Q: An arginine on a target loop faces acidic side chains on the starting minibinder's third helix. The target is a cell entry protein from Actinomycetes.

Target sequence: MSNPFNERVIEEFRANGGVVGGDFAGTDLLLLTTVGARSGLPRTTPLVYLPHGPHLTVFALNGGDPAAPAWYHNLRAHPDRLTAEVGRDTYPVRASEVTDEDEYESLWRRQIAIEPKFATFRARAGRRVPVLLLHREGGGGGGDVSV

Starting binder: EVELPSEEEFKEKEKKFPPEMVSLLRKLQEHIQALEKDESEEAKIKKDEYEDDYSNLINLMFIIYLKQDN

This is the structural model for those sequences.
């Protein structure tokens, strides 16, 4: 069981090809599924994302909280057990942390241009907020891809 | 090292978010706090589950707040 608000967002996301209305309208979301660091249970989190070439950028903001979000800790504990859902697509991913300072700041500038309140929450965090790129693993079907 | 919100922080959230959402956040905080001193493996696993739920709820509040005017 998880919080019912999270469940409703996930259900709507999946039913409508990645689109969630109401209070979430106009926000680009993915679903990131991680494995609980201690429990070993799957945990699915809707996240704001930013395309970056073939990759998807997510920010470990935890709503501007000084502590990192649970999904970040789960990702670090079980980095080989990550799944992303974008639109109608579901695929395994791996994550890399952005360490190049110019790329890190460029991604922040791009996200703040889309959602200006990211600047407020970045400042509120009071720490270096990890920026992660999600890389699609395993591509289309094995050795024979005819899509 | 999770810093628990003050009563004033909860009152601010009650002005901006659905009351049921803030009420759940308070309940999750209470569950986490009740398990803080229990060192059993069962309690540690349960605490991590509550912390996952708490963190996911904070994340939803953040997304909602992005679209609010103030």
């Amino acid at each position: 069981m998880s919080n019912p608000f999270n469940e409703r967002v996930i259900e709507e996301f999946r039913a409508n090809g990645g689109v969630v209305g109401g209070d979430f309208a106009g926000t680009d979301l993915l679903l990131l599924t991680t494995v609980g660091a201690r429990s070993g249970l799957p945990r699915t989190t809707p996240l704001v994302y930013l395309p970056h070439g073939p990759h998807l950028t997510v920010f470990a903001l935890n709503g501007g909280d000084p502590a990192a979000p649970a999904w970040y800790h789960n990702l670090r504990a079980h980095p080989d057990r990550l799944t992303a859902e974008v639109g109608r697509d579901t695929y395994p991913v791996r994550a890399s942390e952005v360490t190049d300072e110019d790329e890190y700041e460029s991604l922040w500038r791009r996200q703040i241009a889309i959602e200006p309140k990211f600047a407020t929450f970045r400042a509120r965090a009071g720490r270096r907020v990890p920026v992660l790129l999600l890389h699609r693993e395993g591509g289309g079907g094995g050795g024979d891809v005819s899509v | 090292e999770v810093e628990l919100p003050s009563e004033e922080e909860f009152k601010e959230k009650e002005k901006k978010f659905p009351p049921e959402m803030v009420s759940l956040l308070r309940k999750l905080q209470e569950h986490i706090q009740a398990l803080e001193k229990d060192e059993s493996e069962e309690a540690k696993i349960k605490k991590d589950e509550y912390e996952d739920d708490y963190s996911n709820l904070i994340n939803l509040m953040f997304i909602i707040y992005l679209k609010q005017d103030n």

What kind of evidence do we have?

A: Every structure and outcome here is computed; none is measured.

Q: Would swapping the starting design for the D48E, D52N variant improve binding?

A: Yes, a predicted improvement. On the third helix, binder D48 forms a salt bridge with that arginine, target R38. The longer E48 instead hydrogen-bonds to the backbone of target A37, R38 and S39, and to the S39 side chain, so extra reach plausibly helps. Binder N52 loses the salt bridge to target R43 but keeps the hydrogen bond to N74. Neither substitution is isolated; both enter the running best.

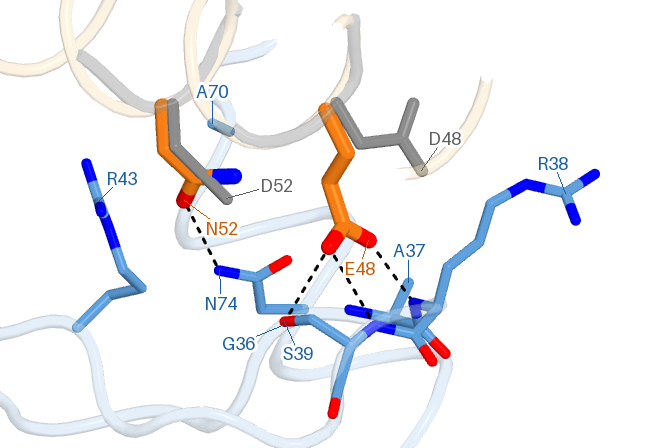
D48E and D52N, with old side chains gray, new ones orange and target residues, including R38, S39, R43 and N74, blue. Dashes in these pictures mark polar contacts in a single prediction; the description keeps to bonds found in a majority of the models.

Q: Rank K44D, N52Q, N56D against the running best: which binds more strongly?

A: Neither; the predictions look equivalent. Binder D44 turns a like-charge encounter with target R38 into a salt bridge, D56 pairs with target R43, and Q52 preserves its predecessor's contacts. Binder E41 loses its own bridge to R38, perhaps offsetting the gains. The running best stays.

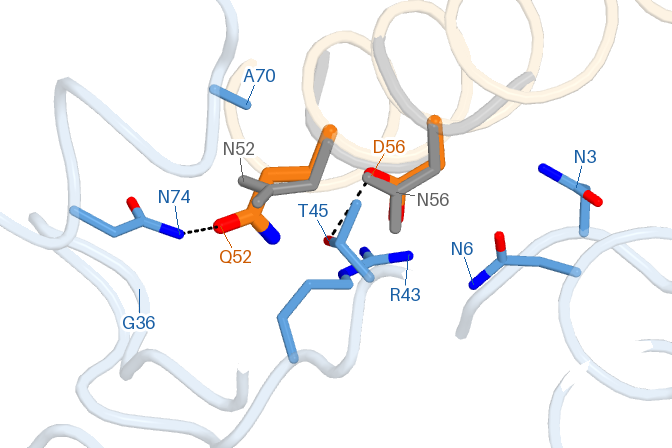
N56D and N52Q near target R43, T45 and N74.

Q: Might the L24P, Y65D variant be expected to bind more poorly?

A: No; predicted binding is similar. Proline, a poor helix former, gives up the second helix's leucine contacts with target M1 and F5. Binder D65 gains a salt bridge to target K117, which may compensate. Neither is kept.

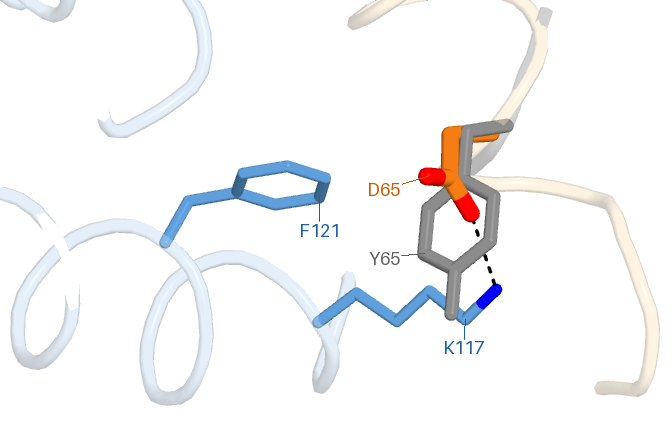
Y65D beside target K117 and F121.

Q: Any binding penalty from K44E, Y50R, I58Q?

A: None predicted, and no bonus either. Binder E44 pairs with target R38, and Q58 hydrogen-bonds to target N62 and D65, which isoleucine cannot do. R50 largely loses tyrosine's contact with target M1. The running best is unchanged.

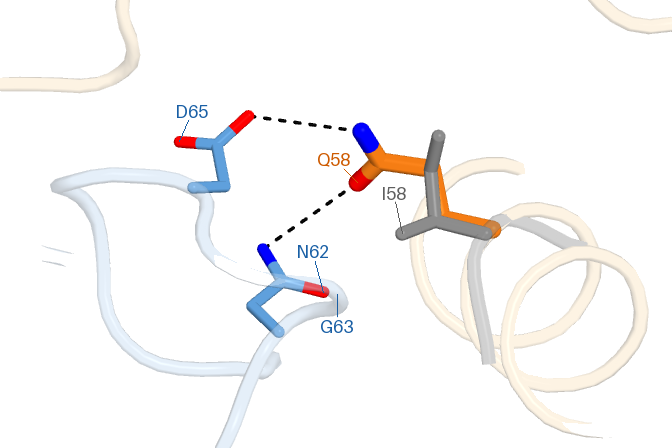
I58Q with target N62, G63 and D65.

Q: What is your best estimate for Y65S, Q68M: does it strengthen, weaken or preserve binding?

A: Strengthens, by this prediction. Near the third helix's end, binder S65 retains tyrosine's backbone hydrogen bond to target K117 and its contact with F121, so the ring seems dispensable. In the tail, M68 makes a backbone hydrogen bond to K117, which Q68 only grazes. These contacts do not fully explain the gain. Both carry forward.

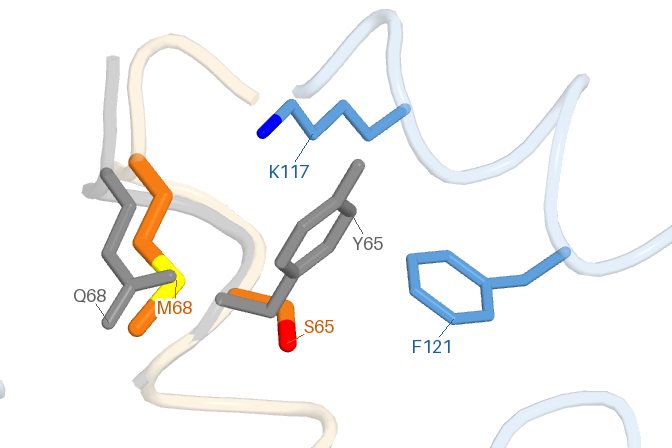
Y65S and Q68M beside target K117 and F121.

Q: Would switching to the S55T, L66T variant improve our binder?

A: No, a predicted setback. Binder T55 still hydrogen-bonds to the backbone of target A70 but loses serine's bond to N62. The shorter T66 no longer reaches target F118, and binder I63 leaves target L29. Branching close to the backbone also makes threonine less suited to helices. Either substitution could be responsible, and both are dropped.

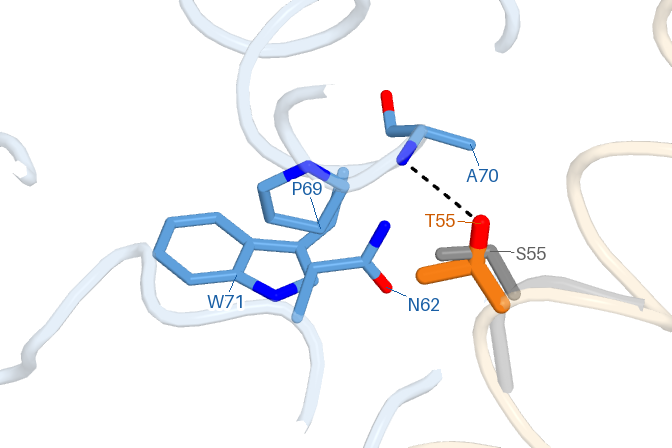
S55T among target N62, P69 and A70.

Q: Which ranks higher, E30A, D53S or the running best?

A: They look equivalent in the model. Binder position 30 has no lasting target contact either way. On the third helix, S53 trades aspartate's salt bridge with target R43 for hydrogen bonds to M1 and N3, apparently an even exchange. Neither is adopted.

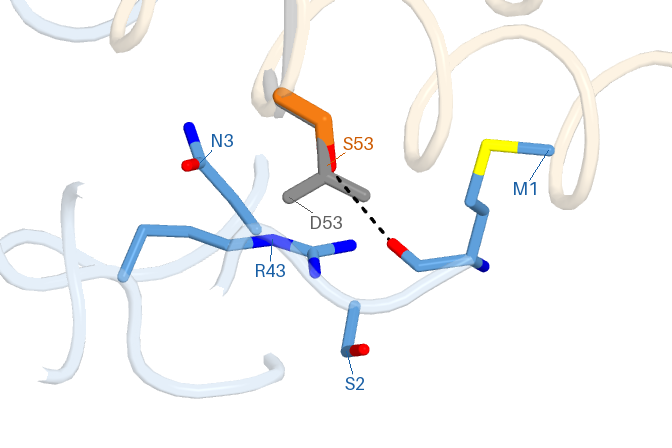
D53S with target M1, N3 and R43.

Q: Should we expect poorer binding from E3R, D69P?

A: No; binding should be similar. In the binder's opening loop, R3 forms a salt bridge with target D65 and rests against P66, where glutamate makes no steady contact. P69 loses a marginal touch with target K117. The new bridge brings no evident net gain, and the running best stands.

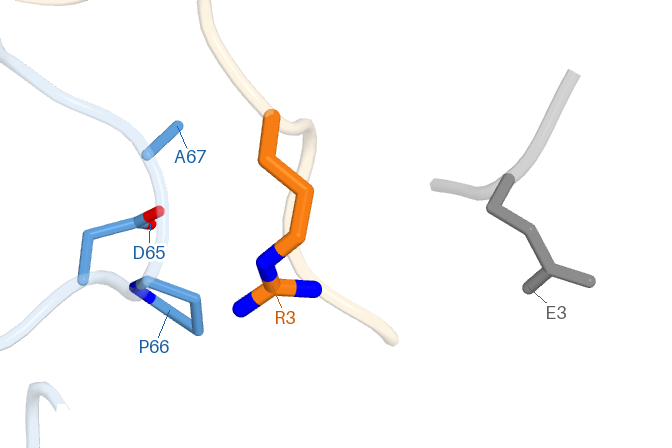
E3R near target D65 and P66, with the old binder laid onto the new pose.

Q: Is there a penalty for K44L, D53S, N56D?

A: Neither penalty nor bonus is predicted. Binder L44 lies against target R38 without lysine's repulsion. The salt bridge to target R43 moves from binder position 53 to 56, while S53 hydrogen-bonds to that arginine. This looks like a redistribution of contacts, and none of it is kept.

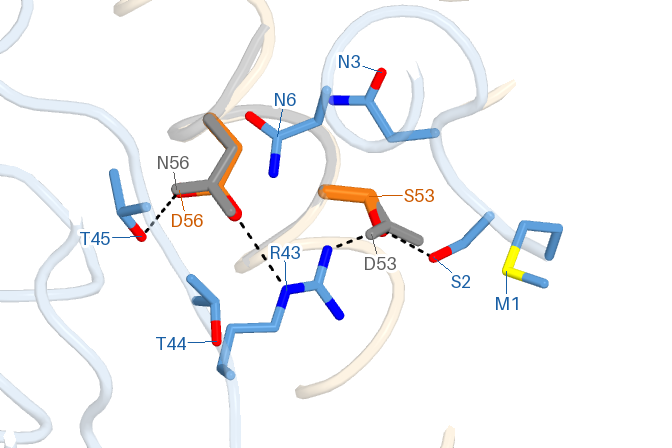
N56D and D53S around target R43, T44 and T45.

Q: Does E51A, L66R strengthen, weaken or preserve binding?

A: Weakens, by this estimate. Binder position 51 only brushes target A70 either way. R66 bonds with target T27 and E115, but abandons F118, and binder K67 loses its own bridge to E115. Both variants replacing L66 fare worse, suggesting that its hydrophobic contact matters, though neither isolates it. The pair is discarded.

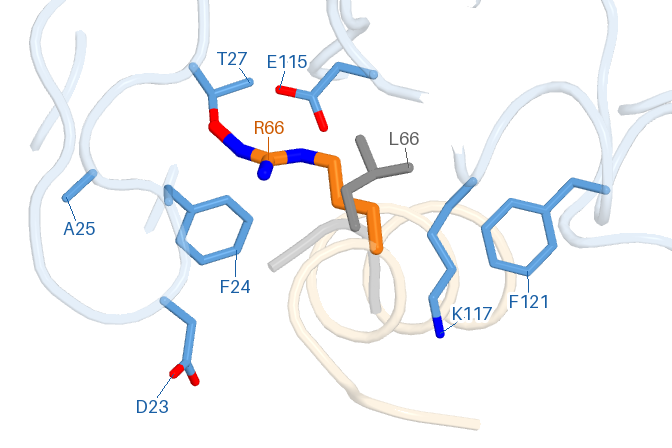
L66R near target T27, E115 and F121.

Q: Would E20R, E49P, F62M improve on the running best?

A: No, the predicted change is lateral. Binder R20 loosens the contact with target F5, while position 49 stays peripheral. M62 keeps phenylalanine's contacts with target L61, G63 and F121 but loses F118, so a flexible hydrophobic side chain seems adequate here. Nothing carries forward.

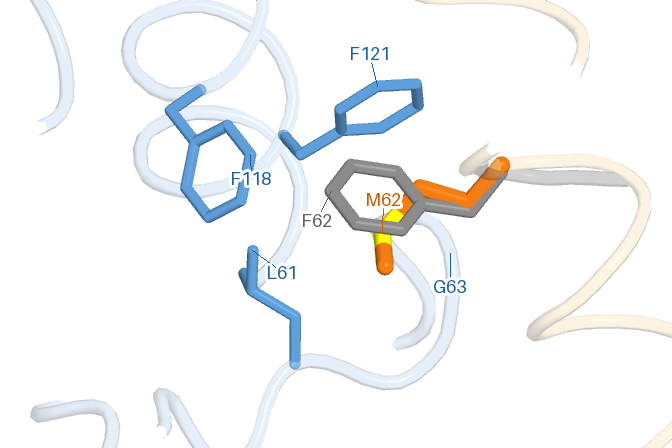
F62M against target L61, G63, F118 and F121.

Q: Rank E3R, P5A, D53S against the running best.

A: The variant appears stronger in the prediction. Binder R3 again pairs with target D65, S53 makes a backbone hydrogen bond to target N3, and binder L24 and K27 gain contact with target M1. A5, like proline, has no lasting target contact. E3R and D53S appear in earlier variants without a net gain, so the cause could be their combination or added loop flexibility from P5A. All three are kept.

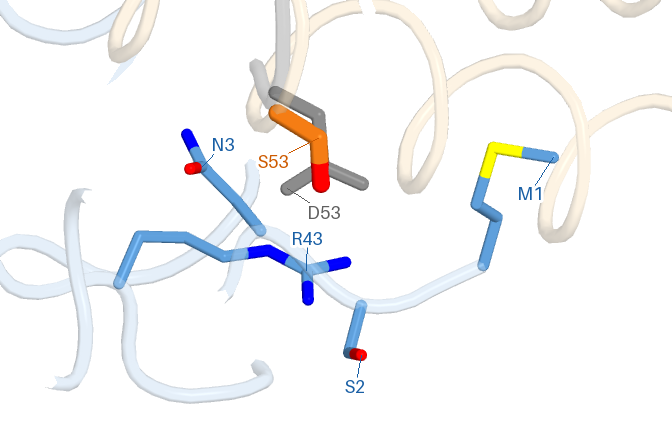
D53S beside target M1, S2, N3 and R43.

Q: Might N59Q, M68Q bind more poorly?

A: No; similar binding is expected. Mid-helix, binder Q59 preserves the hydrogen bond to target P46's backbone and adds contact with T45 and L47. Q68 loses the backbone bond to target K117, and binder E48 loses its bridge to R43. Gains and losses may cancel, and the running best remains.

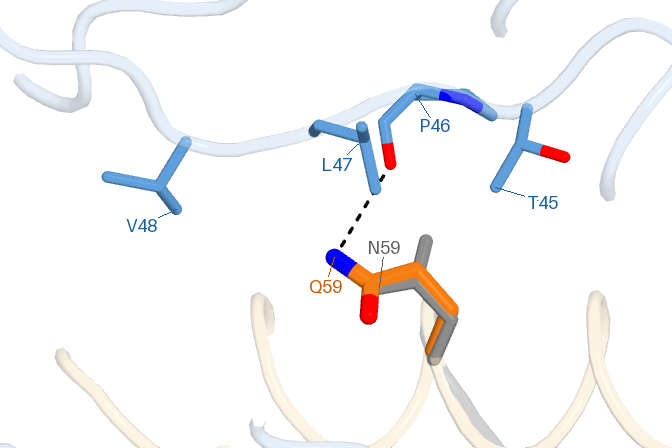
N59Q along target T45, P46 and L47.

Q: Any binding penalty from E48T, I63Y?

A: Yes, a large predicted penalty. Short, uncharged binder T48 loses glutamate's whole network with the target's G36 to S39 stretch and R43. Binder E41 also loses its bridge to R38. The bulkier Y63 keeps target F24 but trades L29 for L47 and V48, hydrogen-bonding to the latter's backbone. Losing E48 is the likelier cause, though tyrosine may contribute. Both are rejected.

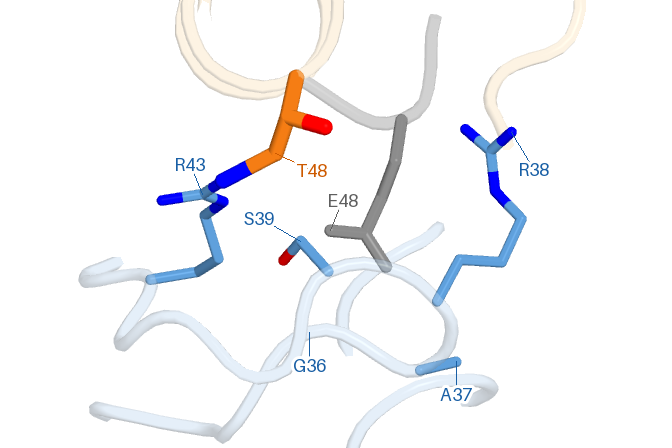
E48T facing target A37, R38, S39 and R43.

Q: What is your estimate for S65Q, K67Q?

A: It preserves binding, by this estimate. Binder Q65 keeps the backbone bond to target K117 and the contact with F121, as every residue tried there does. Q67 exchanges a salt bridge with target E115 for a hydrogen bond to T27, apparently at little cost. Neither is retained.

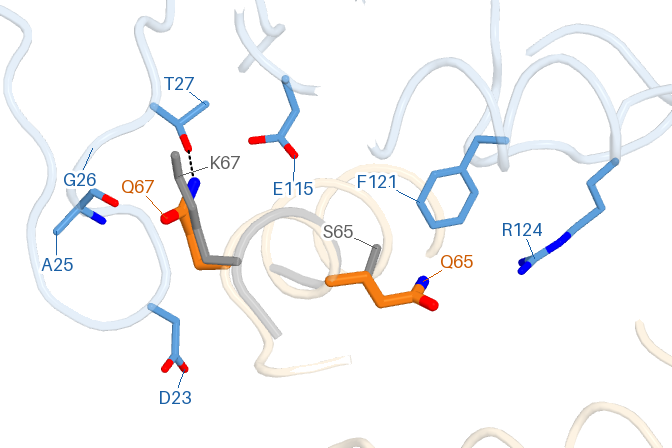
K67Q and S65Q near target T27, E115 and F121.

Q: Would swapping in E1A, K44R, D69S be an improvement?

A: No, it is predicted to be a lateral move. Binder R44, like lysine, lies against target R38 despite their shared charge. Near the binder's ends, A1 and S69 only skim target H73 and K117, as their predecessors do. The running best holds.

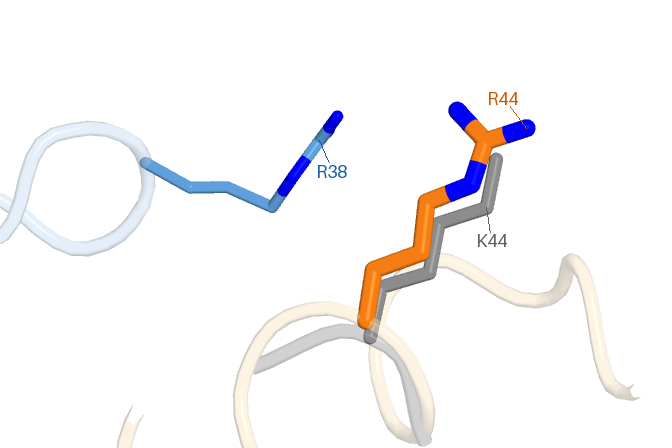
K44R beside target R38.

Q: Which design is best overall?

A: The one carrying E3R, P5A, D48E, D52N, D53S, Y65S and Q68M. It is predicted to bind far better than the start, with a confidently modelled interface.

Final binder: EVRLASEEEFKEKEKKFPPEMVSLLRKLQEHIQALEKDESEEAKIKKEEYENSYSNLINLMFIISLKMDN

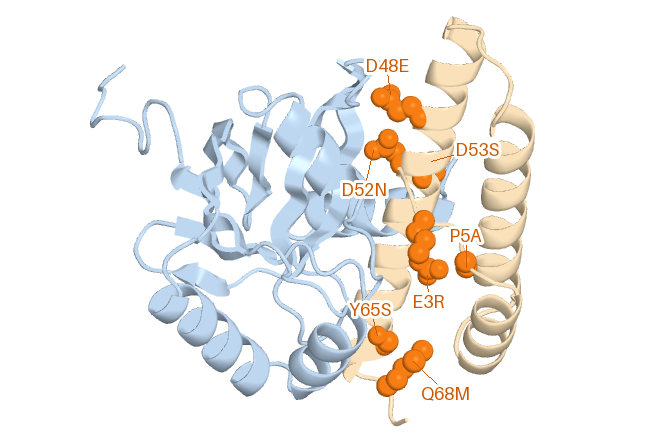
The final complex, with the target pale blue, the binder pale orange and side chains that differ from the start as orange spheres.

Q: What does this target want from a binder?

A: The predictions favor a long third helix combining polar and hydrophobic contacts. Binder position 48 suits glutamate, long enough to bond with the target loop around R38. Small or medium polar side chains at 52, 55, 56 and 59 supply hydrogen bonds to target N74, A70, T45 and P46. Hydrophobic binder L60, F62, I63, I64 and L66 cover target F5, F24, L29, F118 and F121, with methionine tolerated at 62. Positions 65 and 68 hold target K117 through their backbones, and R3, A5 and S53 are favored as a set.

Binder position 44 accepts varied chemistry, and extra salt bridges often bring no predicted gain. The changes to avoid, each seen only in combination, are polar replacements for L66, threonine at 55 and, above all, threonine at 48 with tyrosine at 63.